The target is an ASCH domain-containing protein from Methanoregula sp.

Target sequence: MAPGGGVMLLFKPYHVWPIWMKEKTETRRLWKRQRAILGSRHQAQTKMYSNEYFAKLDIIEIYQQPLGAMTEQDAKAEGGYTLAQYRHVLEEINGTPWDDKQVVFVVRFEKVPFDHYGTVQQPWLTKEGLQLQNLYLNHLDAVRGACSA

Starting nanobody, numbered sequentially along the chain: QVQLVESGGGLVQAGDSLRLSCAASGRNFSDYRFGWFRQALGKEREFVAVINYSGRVKYYTDSVKGRFTISRDNAKNTVYLQMNSLKPEDTAVYYCARDDPDAFGRYDQLSKYDYWGQGTQVTVSS

Co-folded model of the target and the binder:
Amino acid sequence: MAPGGGVMLLFKPYHVWPIWMKEKTETRRLWKRQRAILGSRHQAQTKMYSNEYFAKLDIIEIYQQPLGAMTEQDAKAEGGYTLAQYRHVLEEINGTPWDDKQVVFVVRFEKVPFDHYGTVQQPWLTKEGLQLQNLYLNHLDAVRGACSA
Amino acid sequence: QVQLVESGGGLVQAGDSLRLSCAASGRNFSDYRFGWFRQALGKEREFVAVINYSGRVKYYTDSVKGRFTISRDNAKNTVYLQMNSLKPEDTAVYYCARDDPDAFGRYDQLSKYDYWGQGTQVTVSS
Repeated sequence: MAPGGGVMLLFKPYHVWPIWMKEKTETRRLWKRQRAILGSRHQAQTKMYSNEYFAKLDIIEIYQQPLGAMTEQDAKAEGGYTLAQYRHVLEEINGTPWDDKQVVFVVRFEKVPFDHYGTVQQPWLTKEGLQLQNLYLNHLDAVRGACSA
Repeated sequence: QVQLVESGGGLVQAGDSLRLSCAASGRNFSDYRFGWFRQALGKEREFVAVINYSGRVKYYTDSVKGRFTISRDNAKNTVYLQMNSLKPEDTAVYYCARDDPDAFGRYDQLSKYDYWGQGTQVTVSS
């Protein structure tokens, strides 16, 4: 398989809406080797081994960062979180405790503005798209509640 | 249906500047990335520069960094290539190209672009 040709970017369903709205513009990955290619276009999907993707993402920057070096701006770019909230979210996604020394790949991307997946031009305006907005907002409420308790 | 028309080429001396323009027809200019490629006599067409949708993300081939600037004017549906400090090795036909939003891969691959202009000749004498 050619380098970069088989890799899609997998996201939780609650991250679809903020990617569509360009509020989530980067993702942190615990890859052993870099799996995204700078300057390449990748599919964004919520399910492995699916023909369906919800966005196309142009990779504009890749770097490595220890988690302890994250800022509040970094957490906001991950999906509208505070740093404390993002820490909770990442622990839930990865199933491992936060470690300030853990180095991750940071993949910064730009969503391709022209959305024409099959017959749907603006999927965020459909009933299904608005359900994903609710999923994101409910996720944020749950994270805020967990961090306040 | 998109047509791309390059202009601004010519014969200049080493060290001179030129500005190339690419007028794009069609709708939704601001939703597309655009690139410049060049082809010297007897050589393959090669990537020169690309500019993203907002105009803030730009990539250049190494041999032109610091000398060439790609830009866009969405109100005029036009992409520009400002070429400063021109060298004889910059002599080529320069092509404007529009990124295919459905093509995957890197920005510098010819296969990423679905519409091409006819080209404009730039000749740099010593």

All structures and outcomes here are model predictions, and none was measured in an experiment.

## Step 1: Positions 31 and 104

Changing the binder's aspartate 31 to serine and phenylalanine 104 to leucine improved predicted binding over the starting design, our first reference. In CDR1, Asp31 had only grazed the target's Pro113, whereas Ser31 settled against Pro113 and Phe114. In CDR3, Leu104 kept the phenylalanine's contacts with target Arg41, Gln43 and Lys56, but not His42. The binder's Pro101 also lost a backbone hydrogen bond to Lys56.

A small, uncharged residue may suit the nonpolar Pro113 and Phe114 better than a carboxylate does, though neither change can be credited alone. Both were carried forward in the new reference.

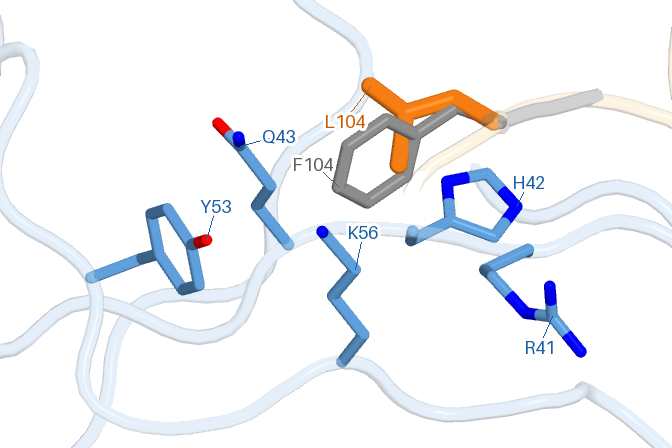
Phenylalanine 104 to leucine near target Arg41, His42, Gln43 and Lys56, with the old side chain gray, the new one orange and target residues blue. These views use one predicted model apiece and draw its polar contacts as dashes; the text follows the consensus of the predictions, so the two can differ.

## Step 2: Positions 53 and 104

Changing tyrosine 53 to lysine and leucine 104 to threonine greatly weakened predicted binding. The variant could not be placed reliably on the target. In the reference, Tyr53 of CDR2 hydrogen-bonded to target Arg41 and Asp58 and rested against Val112 and Pro113. Lysine lacks that ring and could bring a positive charge near Arg41, while threonine offers less nonpolar surface than leucine. Either might have been responsible.

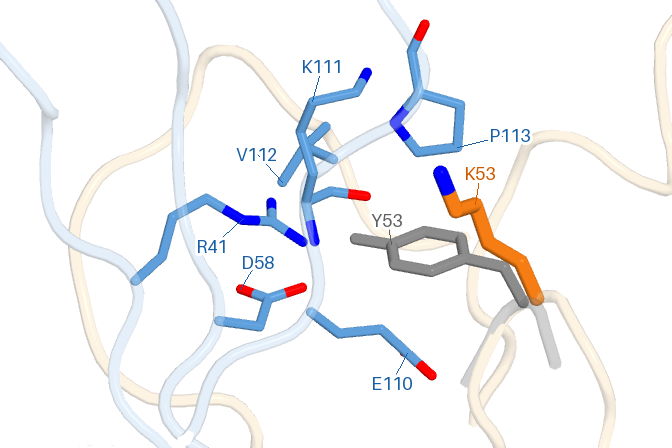
Tyrosine 53 to lysine, laid onto the earlier design's pose, among target Arg41, Asp58, Glu110, Val112 and Pro113.

## Step 3: Positions 99 and 104

With aspartate 99 changed to glutamine and leucine 104 to arginine, the modelled hold on the target was far looser than the reference's. No dependable binding position emerged. Asp99 in CDR3 had formed a salt bridge with target Arg41, which neutral glutamine cannot do. Arginine at 104 would also add positive charge beside Arg41 and Lys56. Both changes plausibly worked against this basic patch.

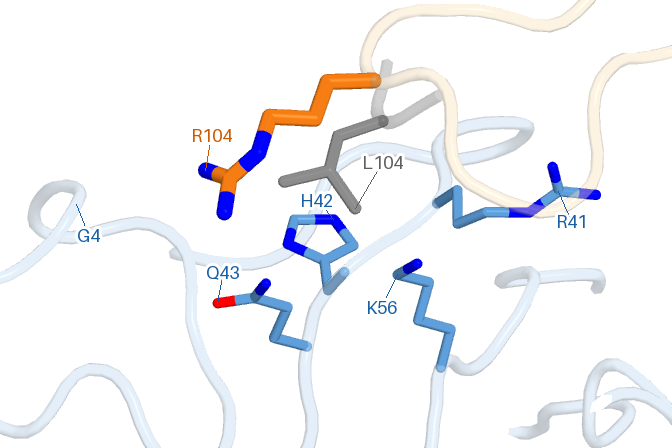
Leucine 104 to arginine, laid onto the earlier design's pose, near target Arg41, Gln43 and Lys56.

## Step 4: Position 101

Changing proline 101 to phenylalanine seemed to hurt predicted binding badly. This CDR3 residue kept its backbone hydrogen bond to target Arg41, but traded contact with Phe114 for Val112, His116 and Tyr117. The binder's Gly105 even gained a backbone hydrogen bond to target Ser40. The new contacts evidently did not compensate, perhaps because proline's compact ring, which restricts the backbone, had helped shape the loop.

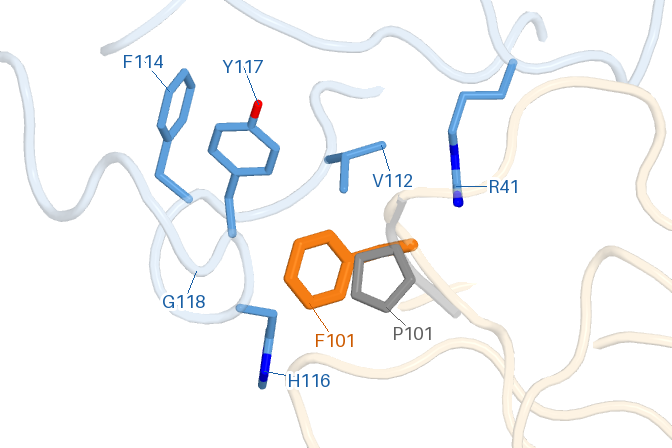
Proline 101 to phenylalanine beside target Arg41, Val112, Phe114, His116 and Tyr117.

## Step 5: Positions 28 and 107

Given asparagine 28 to phenylalanine and tyrosine 107 to leucine, the binder was predicted to bind much worse. Its placement became uncertain. Asn28 in CDR1 had touched target Val120, while Tyr107 in CDR3 had lain against Gly39, hydrogen-bonding to it backbone to backbone. A flat ring can cover the exposed backbone at a glycine in a way branched leucine may not, but the bulky new residue at 28 could equally have been the trouble.

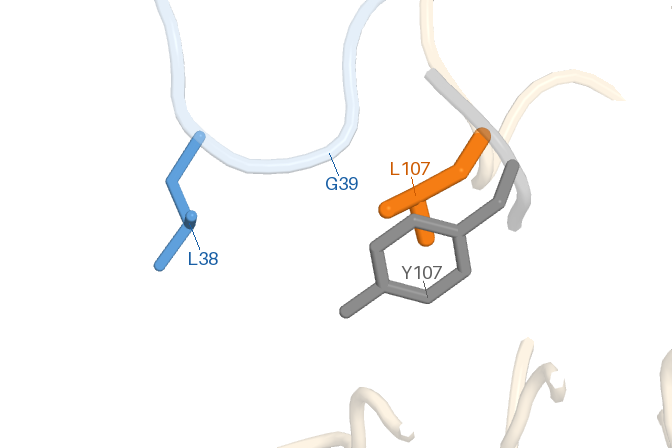
Tyrosine 107 to leucine next to target Leu38 and Gly39.

## Step 6: Position 59

With tyrosine 59 changed to threonine, the binder was expected to bind far less tightly. Tyr59 in CDR2 had only brushed target Gly39, Ile59 and Ile60. The shorter threonine made no consistent contact, and the binder's Arg106 lost its contact with target Ile37. Such light contacts hardly explain so large a drop, so the tyrosine may also have supported the neighboring CDR3 loop.

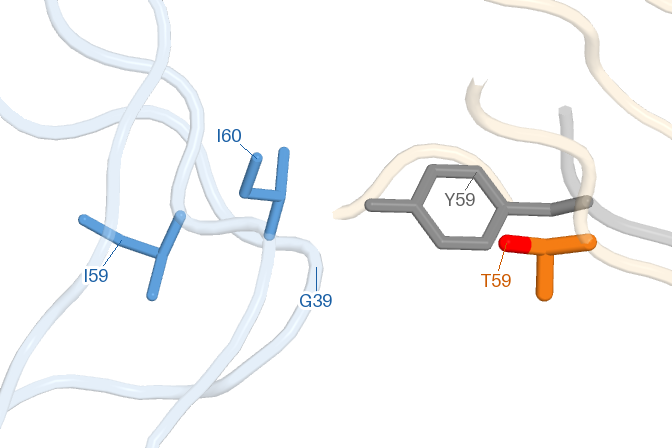
Tyrosine 59 to threonine near target Gly39, Ile59 and Ile60.

## Step 7: Position 105

The predicted effect of changing glycine 105 to arginine was a large reduction in binding. The model found no convincing arrangement for the complex. Gly105 in CDR3 had made a backbone-to-backbone hydrogen bond with target Arg41. Glycine lets two chains approach closely and can adopt backbone angles that other residues resist, so adding a side chain probably disrupted this fit.

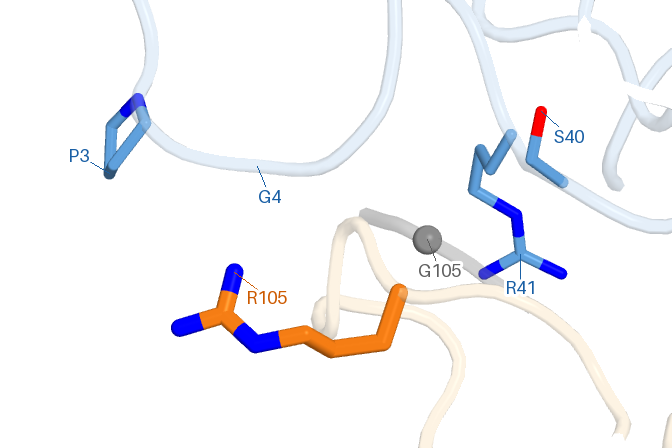
Glycine 105 to arginine beside target Ser40 and Arg41.

## Step 8: Position 104

Changing leucine 104 to proline sharply weakened computed binding. Leucine had reached target Arg41, Gln43 and Lys56, whose side chains offer nonpolar stems beneath their polar tips. Proline kept no lasting contact with the target. Its short reach is a likely cause, and its rigid backbone may also have bent the loop just ahead of Gly105.

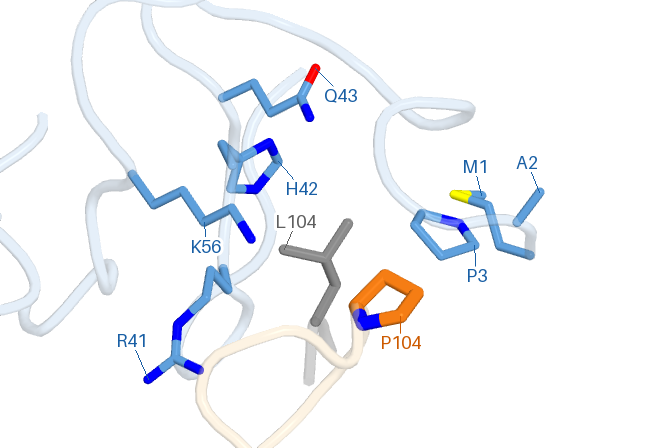
Leucine 104 to proline, with target Arg41, His42, Gln43 and Lys56.

## Step 9: Positions 104 and 105

Judged against the reference, a variant changing leucine 104 to glycine and glycine 105 to tyrosine had a much looser predicted grip. It had no well-defined position on the target. The pair removed the side chain that had covered target Arg41, Gln43 and Lys56, and added a ring where the binder's backbone met Arg41. Moving the glycine one place along apparently could not preserve the fit.

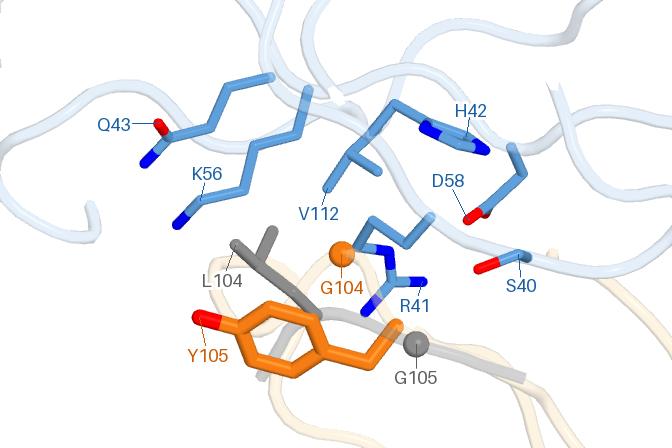
Leucine 104 to glycine and glycine 105 to tyrosine, laid onto the earlier design's pose, near target Ser40, Arg41, Gln43 and Lys56.

## Step 10: Position 105

Changing glycine 105 to histidine appeared to do serious harm to predicted binding. Again, the complex could not be modelled with confidence. Histidine is shorter than arginine and mostly uncharged, so positive charge alone is unlikely to explain the results here. The backbone pairing with target Arg41 more likely depended on glycine's small size or flexibility.

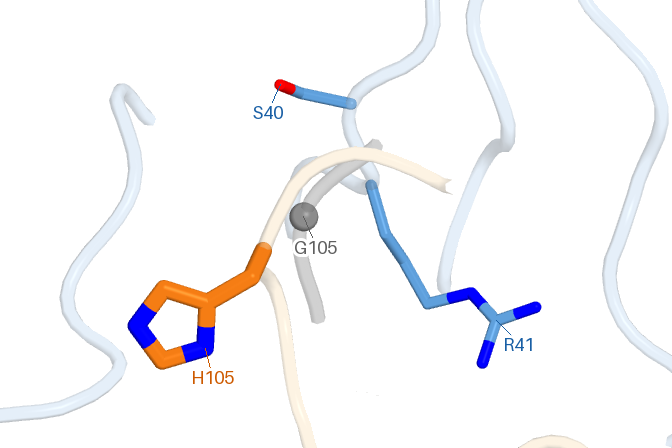
Glycine 105 to histidine beside target Ser40 and Arg41.

## Step 11: Position 32

Changing tyrosine 32 to leucine made the binder likely to bind worse, according to the model. In CDR1, Tyr32 had rested against target Phe114, whereas leucine touched His116 instead. Two aromatic rings can share a broad contact, and a smaller aliphatic side chain apparently did not reproduce it.

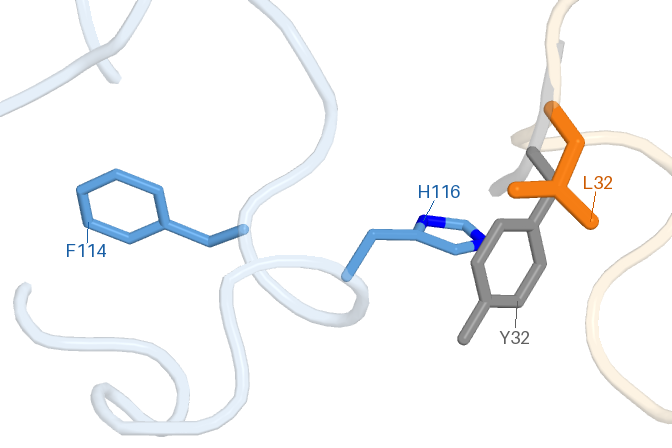
Tyrosine 32 to leucine near target Phe114 and His116.

## Step 12: Position 32

With tyrosine 32 changed to valine, the binder was expected to bind much less tightly than the reference. Like leucine, valine met target His116 in place of Phe114, and a new backbone hydrogen bond from the binder's Gly105 to target Ser40 did not make up for it. The smaller replacement fared worse, suggesting that this position needed size and reach as well as nonpolar character.

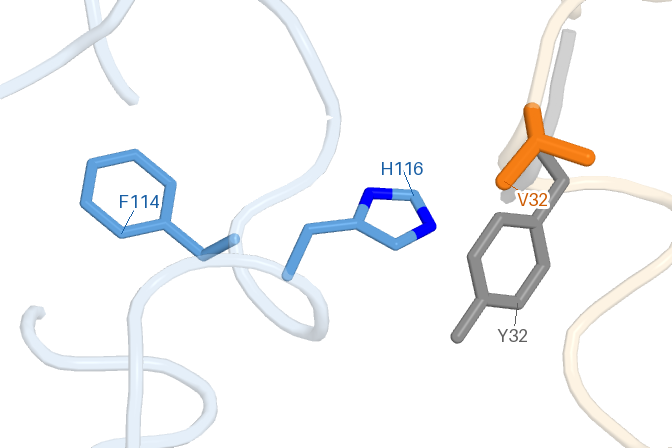
Tyrosine 32 to valine near target Phe114 and His116.

## Step 13: Position 103

The modelled effect of changing alanine 103 to serine was an improvement in binding. This CDR3 residue made the same backbone hydrogen bond to target Arg41 before and after. The gains appeared in CDR2, where the binder's Tyr53 added a hydrogen bond to the backbone of target Glu110 and a contact with Lys111.

The serine's own contacts do not explain the benefit, though its hydroxyl may have steadied the loop and subtly adjusted how the binder sat. Ser103 joined Ser31 and Leu104 in the new reference.

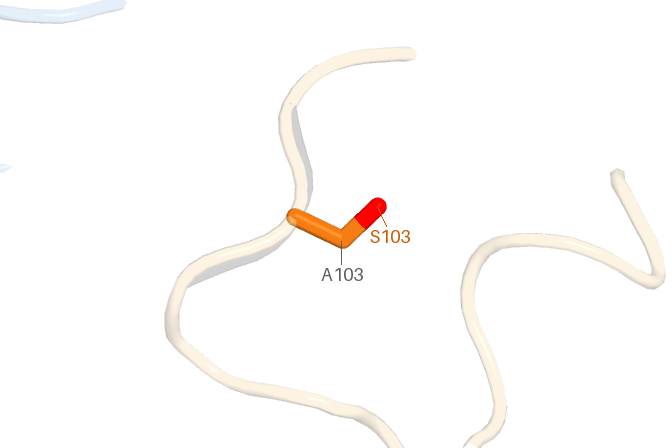
Alanine 103 to serine, with no target residue close enough to be drawn.

## Step 14: Positions 31 and 53

Changing serine 31 to arginine and tyrosine 53 to glutamate weakened predicted binding considerably. Both new residues formed salt bridges, Arg31 with target Asp115 and Glu53 with target Arg41. But Glu53 also sat close to the like charges of Asp58 and Glu110, and of the tyrosine's contacts it kept only Pro113.

Meanwhile, the binder's residues 28, 31 and 32 all lost target Phe114, and Asn28 lost Val120. The salt bridges seem to have been a poor exchange for close packing.

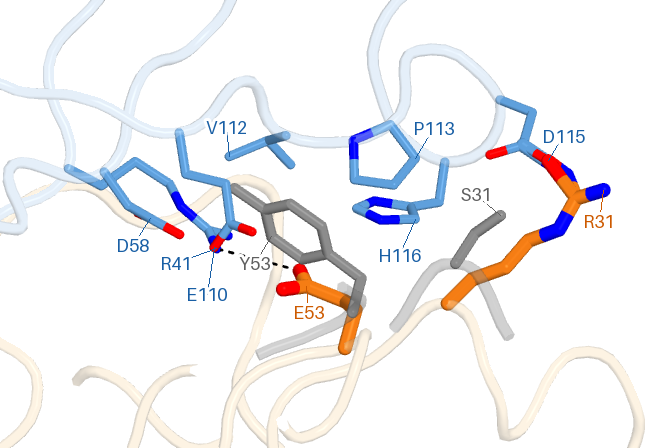
Tyrosine 53 to glutamate and serine 31 to arginine, with target Arg41, Asp58, Glu110, Pro113 and Asp115.

## Step 15: Positions 31 and 104

With serine 31 changed to aspartate and leucine 104 to phenylalanine, the predicted hold was far looser than the reference's. This restored both starting residues while keeping Ser103. Phe104 regained target His42, and the binder's Pro101 recovered its backbone hydrogen bond to Lys56. However, Asp31 lay near the target's equally negative Asp115 and lost Phe114. The binder's Asn28 let go of Phe114 and Val120, and Tyr32 moved from Phe114 to His116.

Repulsion may have displaced CDR1, but the two changes were again tested only together.

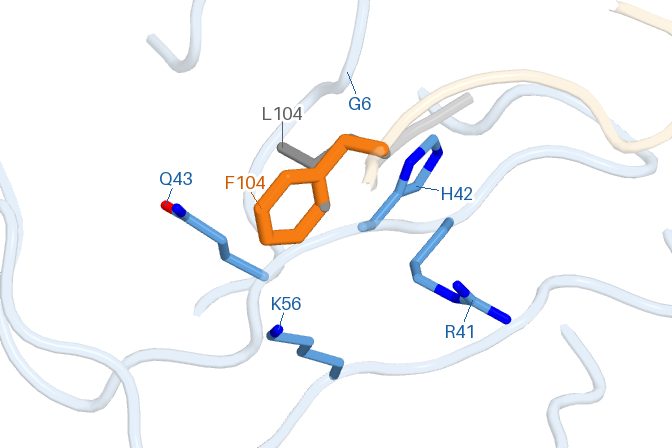
Leucine 104 to phenylalanine near target Arg41, His42, Gln43 and Lys56.

## Step 16: Positions 32 and 53

Changing tyrosine 32 to alanine and tyrosine 53 to tryptophan seemed to hurt greatly in the predictions. No trustworthy placement was found. Alanine removed the ring that had met target Phe114, in keeping with the earlier losses at 32. Tryptophan lacks tyrosine's hydroxyl and would need more room along the target's Glu110 to Pro113, so it may have contributed too.

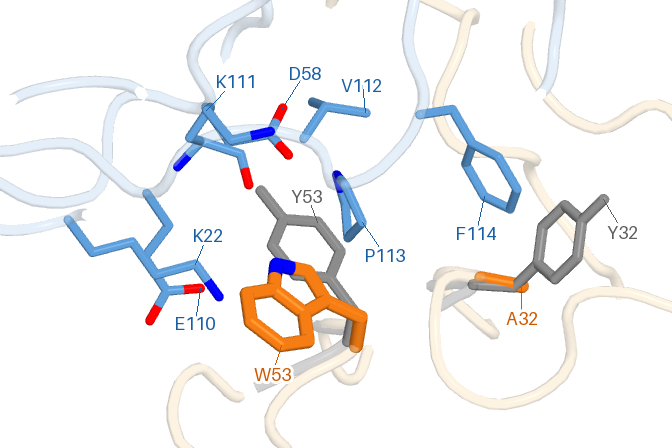
Tyrosine 53 to tryptophan and tyrosine 32 to alanine, laid onto the earlier design's pose, near target Asp58, Glu110, Pro113 and Phe114.

## Step 17: Positions 53 and 104

Given tyrosine 53 to tryptophan and leucine 104 to tyrosine, the binder was predicted to bind far worse. Trp53 still hydrogen-bonded to target Asp58 and touched Glu110 and Pro113. It picked up His116, but lost Lys111, Val112 and the hydrogen bond to Glu110's backbone. Tyr104 touched target Val7 in place of Arg41, Gln43 and Lys56.

CDR1 loosened too, with Asn28 and Ser31 losing target Phe114 and Asn28 losing Val120. One or both larger rings may have shifted the whole binder.

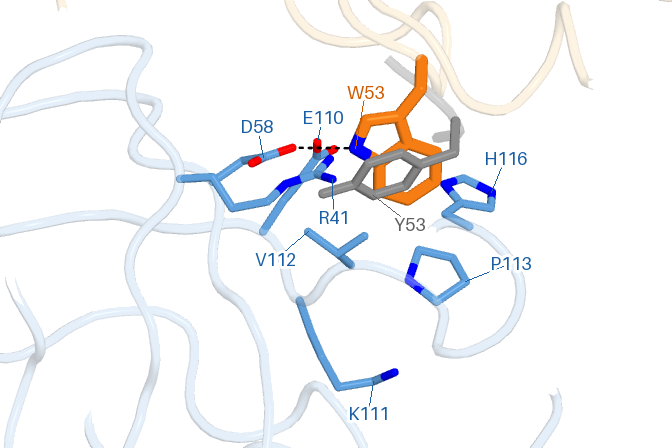
Tyrosine 53 to tryptophan among target Asp58, Glu110, Lys111, Val112, Pro113 and His116.

## Step 18: Position 101

With proline 101 changed to leucine, the binder was expected to bind less tightly. Leucine preserved the backbone hydrogen bond to target Arg41 and the contact with Phe114, and added Val112, while the binder's Asn28 lost target Val120. The drop was smaller than with phenylalanine, which had lost Phe114. Both results fit the idea that proline's compactness or rigidity mattered more than extra nonpolar surface.

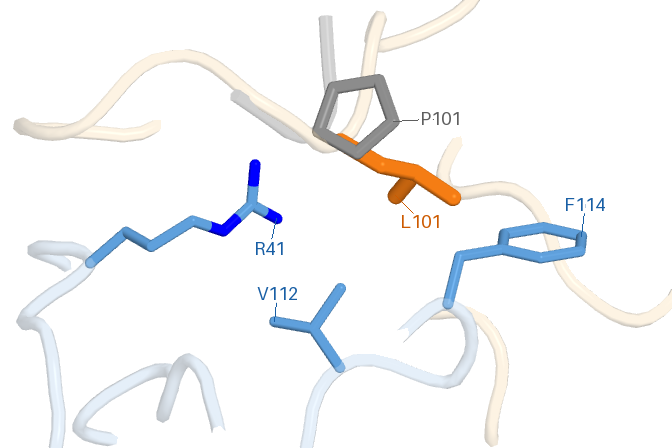
Proline 101 to leucine beside target Arg41, Val112 and Phe114.

## What the predictions favor

The best design was the reference from step 13, carrying aspartate 31 to serine, alanine 103 to serine and phenylalanine 104 to leucine. It was predicted to bind far better than the start, with a confidently modelled interface.

Final sequence: QVQLVESGGGLVQAGDSLRLSCAASGRNFSSYRFGWFRQALGKEREFVAVINYSGRVKYYTDSVKGRFTISRDNAKNTVYLQMNSLKPEDTAVYYCARDDPDSLGRYDQLSKYDYWGQGTQVTVSS

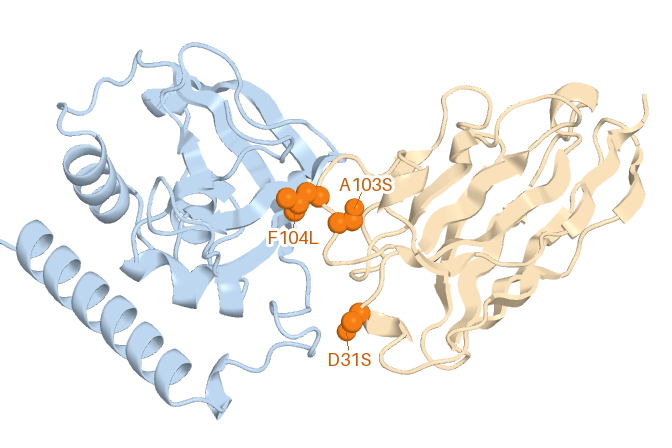
The final complex, with the target pale blue, the binder pale orange and the side chains that differ from the start as orange spheres.

At the center, the predictions favor a CDR3 fitted closely around the target's Arg41. Binder residues 100, 101, 103 and 105 hydrogen-bonded to it through their backbones, while Asp99 and Asp102 formed salt bridges with Arg41 and Lys56, respectively. The preferred loop had proline at 101, serine at 103, a medium-sized nonpolar leucine at 104 and glycine at 105. Arg106 and Tyr107 extended the contact along target Ile37 to Ser40.

On the flanks, the predictions favor a small, neutral residue at binder position 31 and an aromatic ring at 32, both against target Phe114. They also favor keeping Tyr53, which combined hydrogen bonds with packing from target Glu110 to Pro113, and Tyr59, which reached the backbone of target Ile59. Target Glu110 had further polar partners in the binder's Asn52, Ser54 and Arg56, and target Asp58 paired with the binder's Arg33. The preferences at 31, 53, 99 and 107, and for leucine over phenylalanine at 104, rest on paired changes and are less certain.

The predictions argue against adding a side chain at 105, adding bulk at 101, putting proline at 104 or shrinking the tyrosines at 32 and 59. More tentatively, they discourage placing like charges beside the target's basic Arg41 and Lys56 or its acidic Asp58, Glu110 and Asp115, and giving up the packing around Phe114 for a new salt bridge.